Mutating a minibinder against the HigB toxin

The target was the RelE-like HigB toxin of a type II HigAB toxin-antitoxin system from Gammaproteobacteria.

Target sequence: MKVVATHRLAEAKEKFPASKTALDGWFRIMNFTDFPSELALRQSFAEMRNSGNEYWFLVPGTTLLLKAMINFKAQVAMVKDIRPGVL

Starting binder sequence: QNIWQGIDADDPKKDLLGIQSYLKEKVGNVKVSKKEVLDFAEKVEKRLKKEPKTSDMVIVEFPLKNGDNLVVAFEGFPPSRKKLIIKFLKKLVQ

Modelled complex:
Amino acid sequence: MKVVATHRLAEAKEKFPASKTALDGWFRIMNFTDFPSELALRQSFAEMRNSGNEYWFLVPGTTLLLKAMINFKAQVAMVKDIRPGVL
Amino acid sequence: QNIWQGIDADDPKKDLLGIQSYLKEKVGNVKVSKKEVLDFAEKVEKRLKKEPKTSDMVIVEFPLKNGDNLVVAFEGFPPSRKKLIIKFLKKLVQ
């Protein structure tokens, strides 16, 4: 997919510097893999939830929830919010 | 070749500033000032408060003068606000 609104990722890496490597890992998987469906996403992300086009990822190895809007037809993931939380 | 950017109806000011900053870095001198972007973003934000958001994501391409292509994903905008932002972005990429 193409990850957009990446300034929110940059801000999260500044705010949570211990999570920088994990956030970069999430970006790398999302930005360089084609995910044709929700099922395909679940094969790469063990801890995720969705409601419609809203997706929540527990960023692996962190306490951070990443909210993204995902359009599979366009292969776009827009980062909306990154904050501490649980699924 | 394709420069992917996103504008979310929840925070169009931050996203528009990010696009302007990116274009200034990658394309050079951008004739639309930071103040003009902020004033436009405020106008958009005020109007969005009075209209329901949609769940649609729409992709629009803007050819750049350096031969690259700005590709913008719009999330949550009603059609009339997308048209307004598209017009502004056409000015921004000139």
């Amino acid at each position: 997919m193409k990850v957009v609104a990446t300034h929110r990722l940059a801000e999260a890496k500044e705010k949570f510097p211990a999570s920088k490597t994990a956030l970069d890992g999430w970006f790398r998987i999302m930005n360089f893999t084609d995910f044709p469906s929700e099922l395909a996403l679940r094969q790469s992300f063990a801890e995720m939830r969705n409601s419609g086009n809203e997706y929540w990822f527990l960023v692996p190895g962190t306490t951070l929830l990443l909210k993204a809007m995902i359009n599979f037809k366009a292969q776009v993931a827009m980062v909306k919010d990154i904050r501490p939380g649980v699924l | 070749q394709n420069i992917w950017q996103g504008i979310d109806a929840d925070d169009p000011k931050k996203d528009l500033l990010g696009i302007q900053s990116y274009l200034k870095e990658k394309v050079g001198n951008v004739k639309v000032s930071k103040k003009e972007v902020l004033d436009f973003a405020e106008k958009v934000e005020k109007r969005l408060k009075k209209e329901p958001k949609t769940s649609d994501m729409v992709i629009v391409e803007f050819p750049l003068k350096n031969g690259d292509n700005l590709v913008v994903a719009f999330e949550g905008f009603p059609p009339s606000r997308k048209k307004l932002i598209i017009k502004f972005l056409k000015k921004l990429v000139q």

Nothing here was measured; every structure and every effect on binding is a prediction.

Step 1. The mutations were M57L and K82L. Binder Met57, on the second strand, lay against target Met69, Asn71 and Val76, while Lys82, on the third helix, made no lasting contact. Under this pair, predicted affinity hardly moved, and the starting design remained the parent. Leu57 kept Asn71 and Val76 but lost Met69, and Leu82 still did not engage the target. Leucine probably covered enough of the same surface.

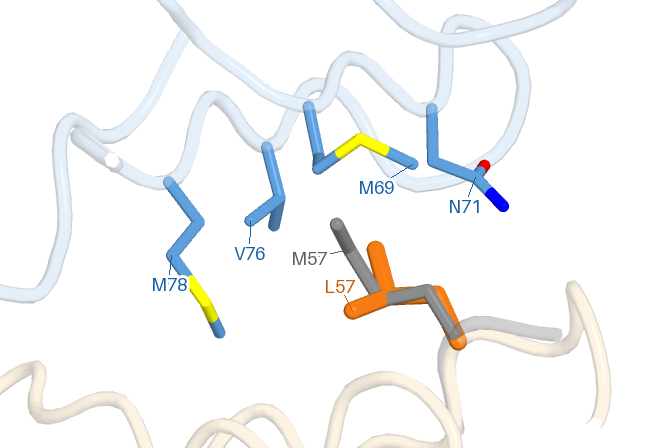
M57L near target Met69, Asn71, Val76 and Met78, with the old side chain gray, the new one orange and target residues blue. Throughout, dashed lines are the polar contacts of just the one model drawn; a bond that most other predictions lack is treated as absent in the text.

Step 2. I7W changed a first-strand residue that grazed target Met78, and D10E lengthened a loop aspartate salt-bridged to target Lys80. The pair appeared detrimental to predicted binding and was dropped. The variant could not be placed reliably on the target, so there were no contacts to explain the loss.

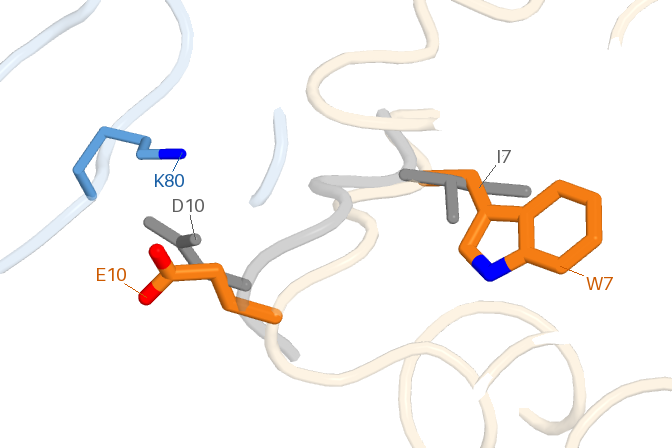
D10E and I7W, shown with target Lys80.

Step 3. D8Y and G18Y introduced two tyrosines. Binder Asp8, on the first strand, touched target Met78 and formed a salt bridge with Lys80; Gly18, on the first helix, had no stable partner. When the binder took on both, the result was a large predicted improvement in binding, and this became the parent. Tyr8 spread across target Arg8, Met69, Met78, Val79 and Lys80 and hydrogen-bonded to the Met78 backbone, while Tyr18 reached target His7. The added packing probably outweighed the lost salt bridge, though neither tyrosine was tested alone.

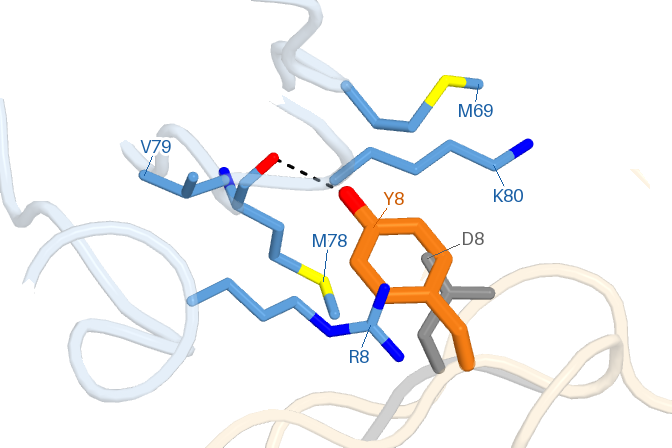
D8Y among target Arg8, Met69, Met78, Val79 and Lys80.

Step 4. Y8E replaced the tyrosine lying across target Met78 and its neighbors. D15Q changed a first-helix aspartate that hydrogen-bonded to target His7 and paired with Arg8. The predicted effect was strongly unfavorable for binding, and the parent stayed. Glu8 made salt bridges to target Arg8 and Lys80 but lost most of the packing and the backbone hydrogen bond, and Gln15 merely rested on His7. The new charge pairs apparently could not make up for these losses.

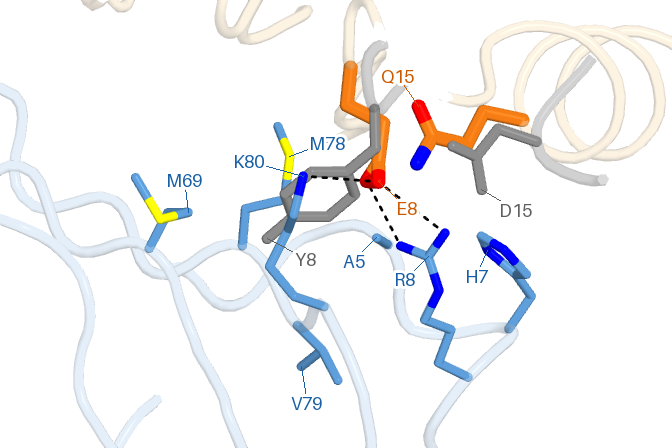
Y8E and D15Q, with target residues including His7, Arg8, Met78 and Lys80.

Step 5. G6S added a side chain where the binder's first strand skimmed target Val4, Ala5, His7 and Met78, and Y8D removed the ring spanning target Arg8 and Met78. Predicted affinity afterward was greatly reduced, and neither was kept. Ser6 touched Val4 and Met78, Asp8 held only target Lys80, and binder Asp15 lost target His7. Besides the missing ring, serine may have crowded a close approach between the chains.

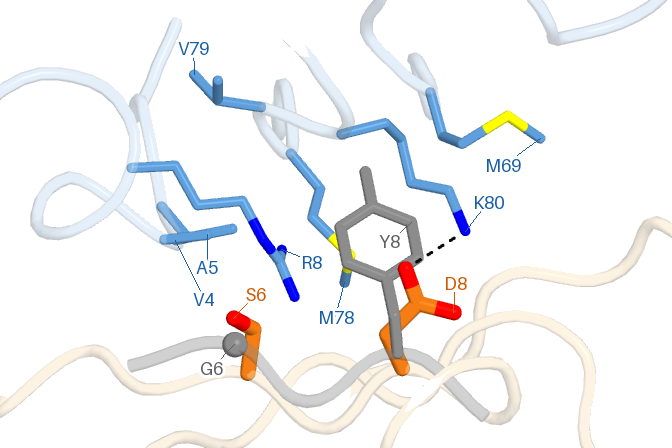
Y8D and G6S, with target residues including Val4, Arg8, Met78 and Lys80.

Step 6. G6M put a long side chain on the same glycine beside target Val4 and Met78. I59H changed a second-strand residue lightly touching target Ala74 and Val76. Under these mutations, predicted affinity fell sharply, and the parent stood. No dependable bound arrangement emerged, so crowding at position 6 was only a possible explanation.

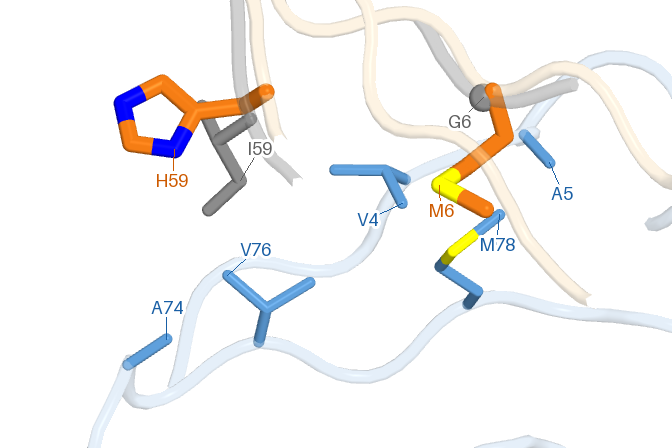
G6M and I59H laid onto the parent's pose, near target Val4, Ala5, Ala74, Val76 and Met78.

Step 7. Y8D and Y18E swapped acids for both binder tyrosines, one on the target patch around Met78 and the other on target His7. The pair appeared largely inconsequential for predicted binding, so the parent kept its tyrosines. Asp8 touched Met78 and paired with target Lys80, and Glu18 still rested on His7. The contacts did not explain why so little was lost. This variant differed from the start only by G18E, however, suggesting that glutamate there helped, perhaps by steadying the binder's helix or complementing nearby positive charge.

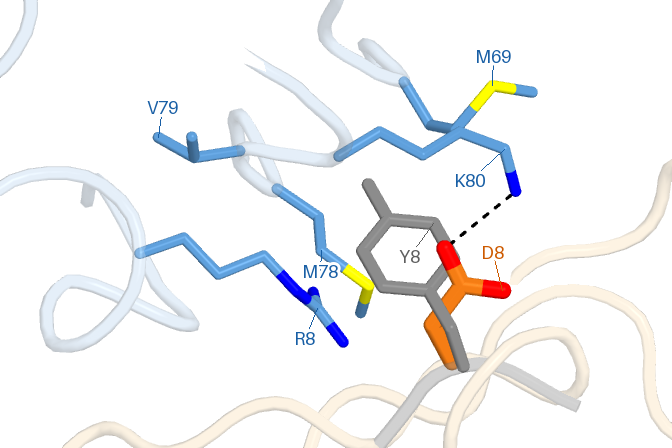
Y8D beside target Arg8, Met69, Met78, Val79 and Lys80.

Step 8. S55D altered a loop serine that brushed target Asn53, and E75W replaced a third-strand glutamate lying on target Met69 and Met78. With both in the binder, the result was a predicted improvement in binding, and this became the parent. Trp75 covered both methionines and Asn53, whereas Asp55 made only glancing contact. Elsewhere, binder Asp11 gained a salt bridge and a backbone hydrogen bond with target Arg8. An aromatic ring plausibly suited the methionines better than a carboxylate, although Asp55 may have contributed.

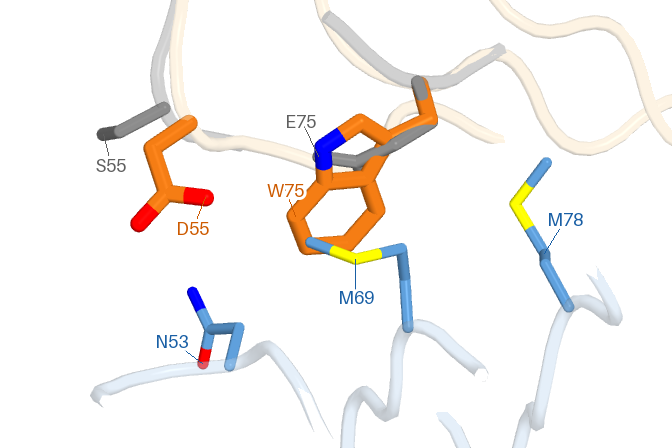
E75W and S55D near target Asn53, Met69 and Met78.

Step 9. Y18R changed the tyrosine on target His7, and M57I changed the methionine now touching target Asn71, Val76 and Met78. The computed effect on binding was very unfavorable, and both were discarded. Arg18 still reached His7, but Ile57 lost Met78, and binder Asp11 lost its bonds to target Arg8. Either a positive charge near that arginine or the shorter, branched isoleucine could have been responsible.

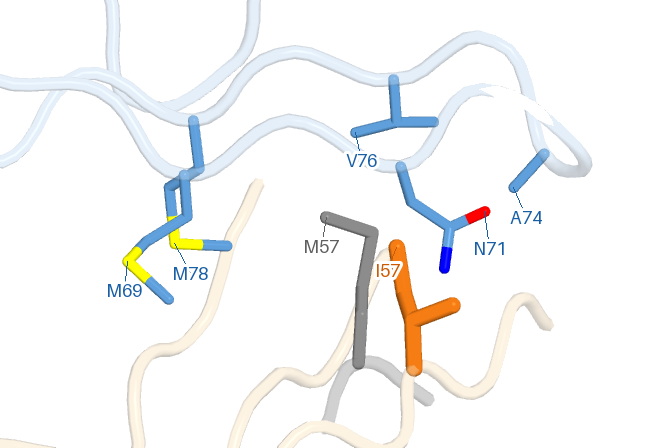
M57I with target Met69, Asn71, Ala74, Val76 and Met78.

Step 10. D11V and K14S removed two binder charges. Asp11, in a loop, was bonded to target Arg8; Lys14, on the first helix, lay against Arg8 despite their like charges and formed a salt bridge with target Glu11. Modelled affinity after the change was much reduced, leaving the parent in place. Val11 and Ser14 scarcely reached the target. Losing both salt bridges to the target's helix was the likely cost.

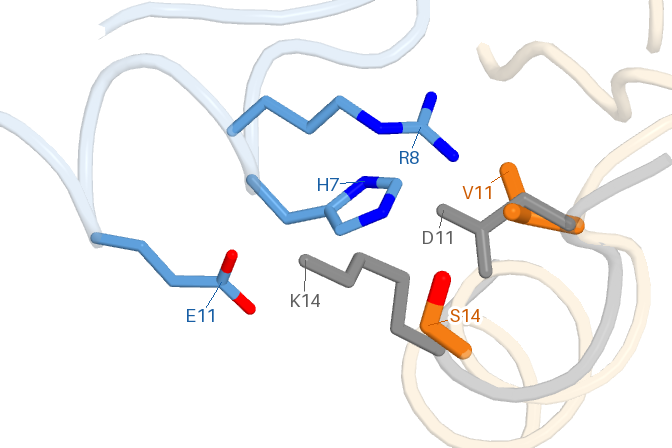
K14S and D11V beside target His7, Arg8 and Glu11.

Step 11. D11Q neutralized the aspartate paired with target Arg8, and Y18T shortened the side chain on target His7. Under this pair, predicted affinity dropped steeply, and the parent was retained. Gln11 only grazed target Arg8 and Lys80. Thr18 still touched His7, but binder Tyr8, Lys14 and Asp15 each lost some packing, suggesting that the surrounding interface had loosened.

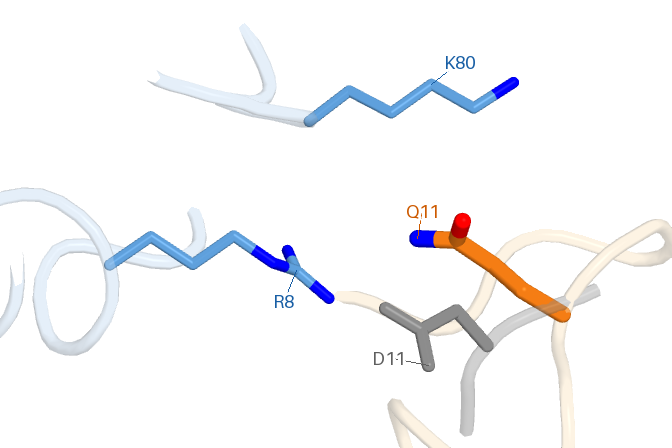
D11Q near target Arg8 and Lys80.

Step 12. A73L and W75F both fell on the binder's third strand, where Ala73 touched target Met78 and Trp75 covered target Asn53, Met69 and Met78. They appeared detrimental to predicted binding and were not kept. Leu73 additionally reached target Val4 and Val76, but Phe75 lost Asn53, and binder Met57 traded Met78 for Met69. The smaller ring may have covered too little, or leucine may have displaced its neighbors.

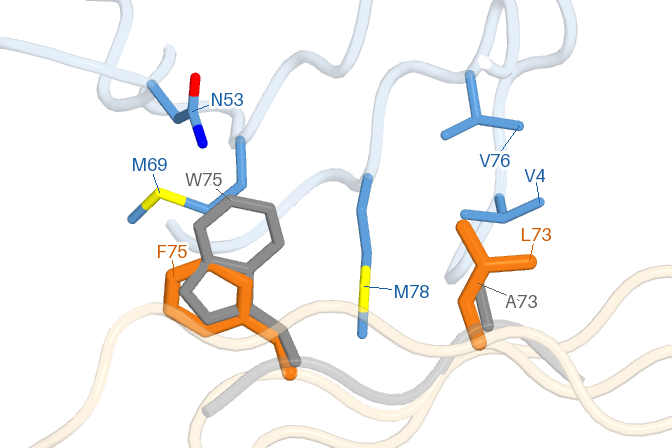
W75F and A73L with target Val4, Asn53, Met69, Val76 and Met78.

Step 13. W4Q and W75Q replaced both binder tryptophans. Trp4, on the first strand, lay over target Lys2, Val4 and Val76, and Trp75 over target Asn53, Met69 and Met78. When the binder took on the glutamines, the result was a large predicted loss of binding, so the parent stayed. Gln4 gained hydrogen bonds with target Val3, Thr6 and Asn31 but lost Val76. Gln75 lost Asn53, and binder Asp11 released target Arg8. New hydrogen bonds apparently could not substitute for broad aromatic surfaces.

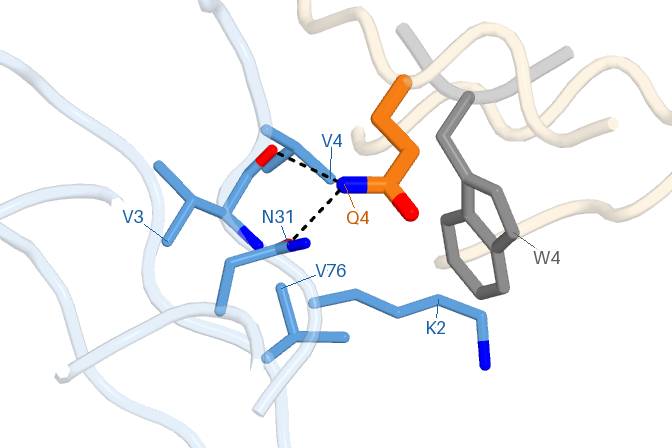
W4Q among target Lys2, Val3, Val4, Asn31 and Val76.

Step 14. Q5N and I7A shortened two first-strand residues with only faint contacts, Gln5 to target Val4, Ala5 and His7, and Ile7 to target Met78. The predicted effect was strongly unfavorable for binding, and the pair was dropped. Both replacements remained marginal contacts, while binder Asp11 lost its backbone hydrogen bond, and Lys14 its packing, with target Arg8. Direct contacts explained little; the original residues may have supported the binder's own shape.

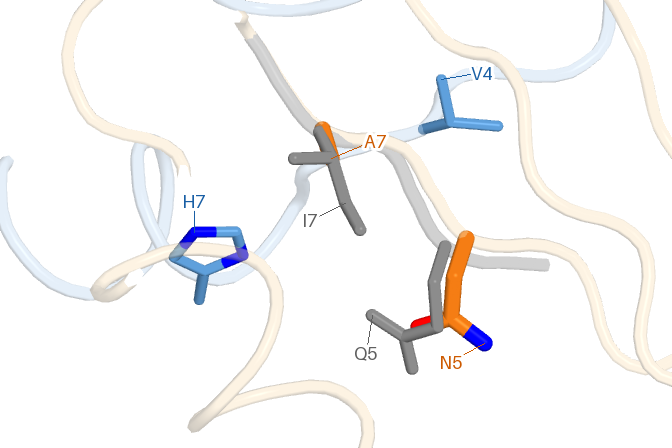
Q5N and I7A near target Val4 and His7.

Step 15. Y8D removed the tyrosine from the target patch around Met78, and D55E lengthened a loop residue brushing target Asn53 and Met69. Predicted affinity afterward was reduced, and the parent remained. Asp8 touched Met78 and paired with target Lys80, Glu55 stayed peripheral, and binder Asp11 lost its bonds to target Arg8. In this parent, the ring may have helped hold that arginine in place.

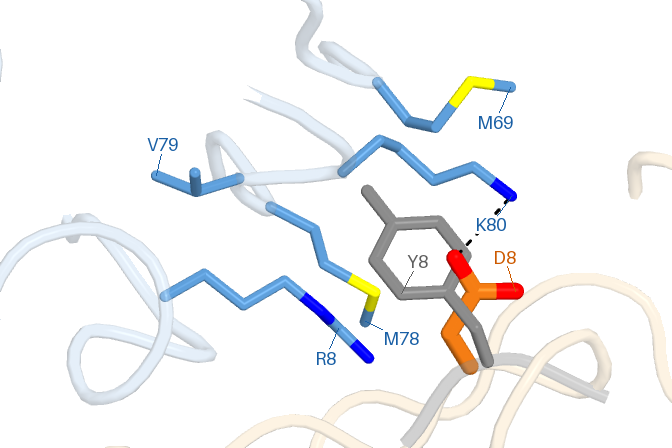
Y8D with target Arg8, Met69, Met78, Val79 and Lys80.

Step 16. I7L reshaped the residue grazing target Met78, and Y8F removed the hydroxyl from the tyrosine hydrogen-bonded to the Met78 backbone. The pair appeared detrimental to computed binding and was set aside. Phe8 kept all the tyrosine's packing partners but lacked the hydrogen bond, and Leu7 still made little contact. This pointed to a role for the hydroxyl, though the change at position 7 could also have mattered.

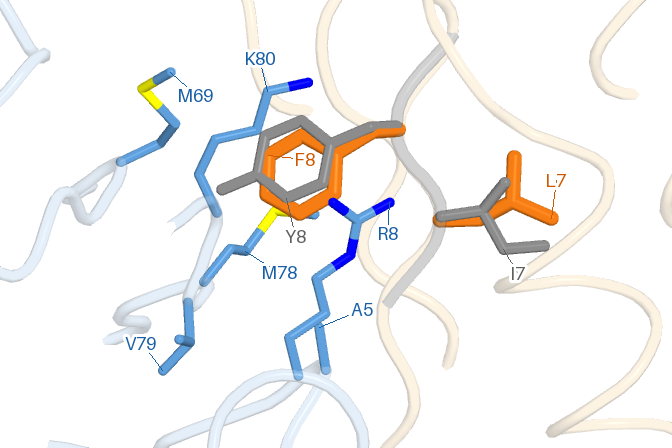
Y8F and I7L, with target residues including Arg8, Met69, Met78 and Lys80.

Step 17. I7E and I59P replaced two strand isoleucines that lightly touched the target, Ile7 at Met78 and Ile59 at Ala74 and Val76. Under these mutations, predicted affinity moved far downward, and neither was carried forward. The complex was too uncertain to interpret. Proline lacks the backbone NH used in strand pairing, and glutamate is costly to bury, so either could have disturbed the binder's fold.

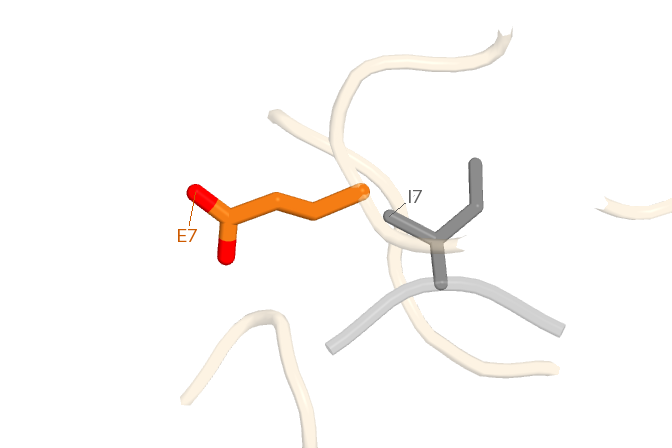
I7E, with no target residue near enough to be drawn.

Step 18. D11N turned the aspartate bonded to target Arg8 into a neutral amide of similar size, and D55E extended the residue skimming target Asn53 and Met69. With both in the binder, the result was a large predicted loss of binding, and the parent stood. Asn11 hardly reached Arg8, and Glu55 only brushed Asn53. The lost charge was the likelier cause, consistent with the valine and glutamine variants, although position 11 was never mutated alone.

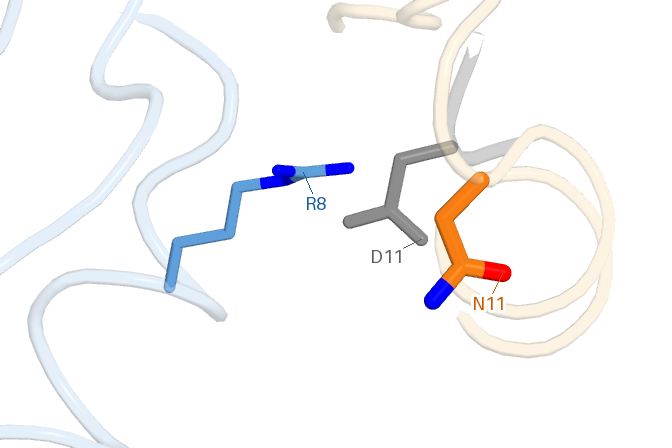
D11N beside target Arg8.

The best design was the parent from step 8, carrying D8Y, G18Y, S55D and E75W. It was predicted to bind far better than the start, with a confidently modelled interface.

Final binder sequence: QNIWQGIYADDPKKDLLYIQSYLKEKVGNVKVSKKEVLDFAEKVEKRLKKEPKTDDMVIVEFPLKNGDNLVVAFWGFPPSRKKLIIKFLKKLVQ

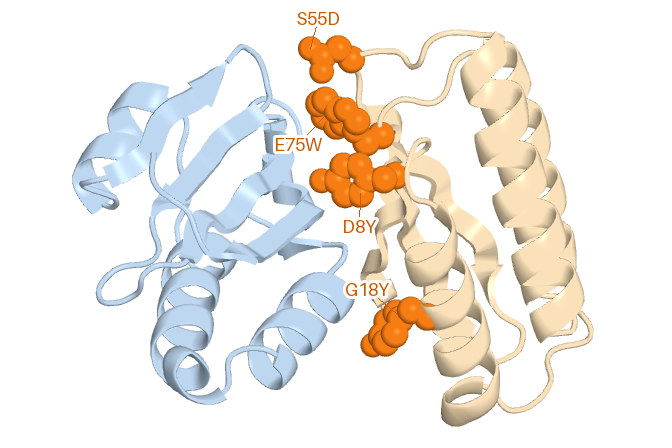
The whole final complex, with the target pale blue, the binder pale orange and side chains that differ from the start as orange spheres.

The predictions favored a binder that covered the target's nonpolar strand surface with large side chains: Trp4 over target Val4 and Val76, and Tyr8 and Trp75 over target Met69 and Met78. Tyrosine at position 8 also supplied a hydrogen bond to the target backbone, although aspartate was tolerated there alongside Glu18. Binder position 57 accepted methionine or leucine against target Asn71 and Val76, and position 18 accepted tyrosine or glutamate against target His7.

Around that surface, the predictions favored complementary charges: binder Asp11 and Asp15 for target Arg8, Lys14 for target Glu11, and Asp10 for target Lys80. Because mutations came in pairs, the cautions for individual positions are inferences. The predictions argued against neutralizing the charges facing the target's helix, shrinking the tryptophans, adding a side chain at binder Gly6, or replacing binder Ile7 and Ile59 simply because they made little contact with the target.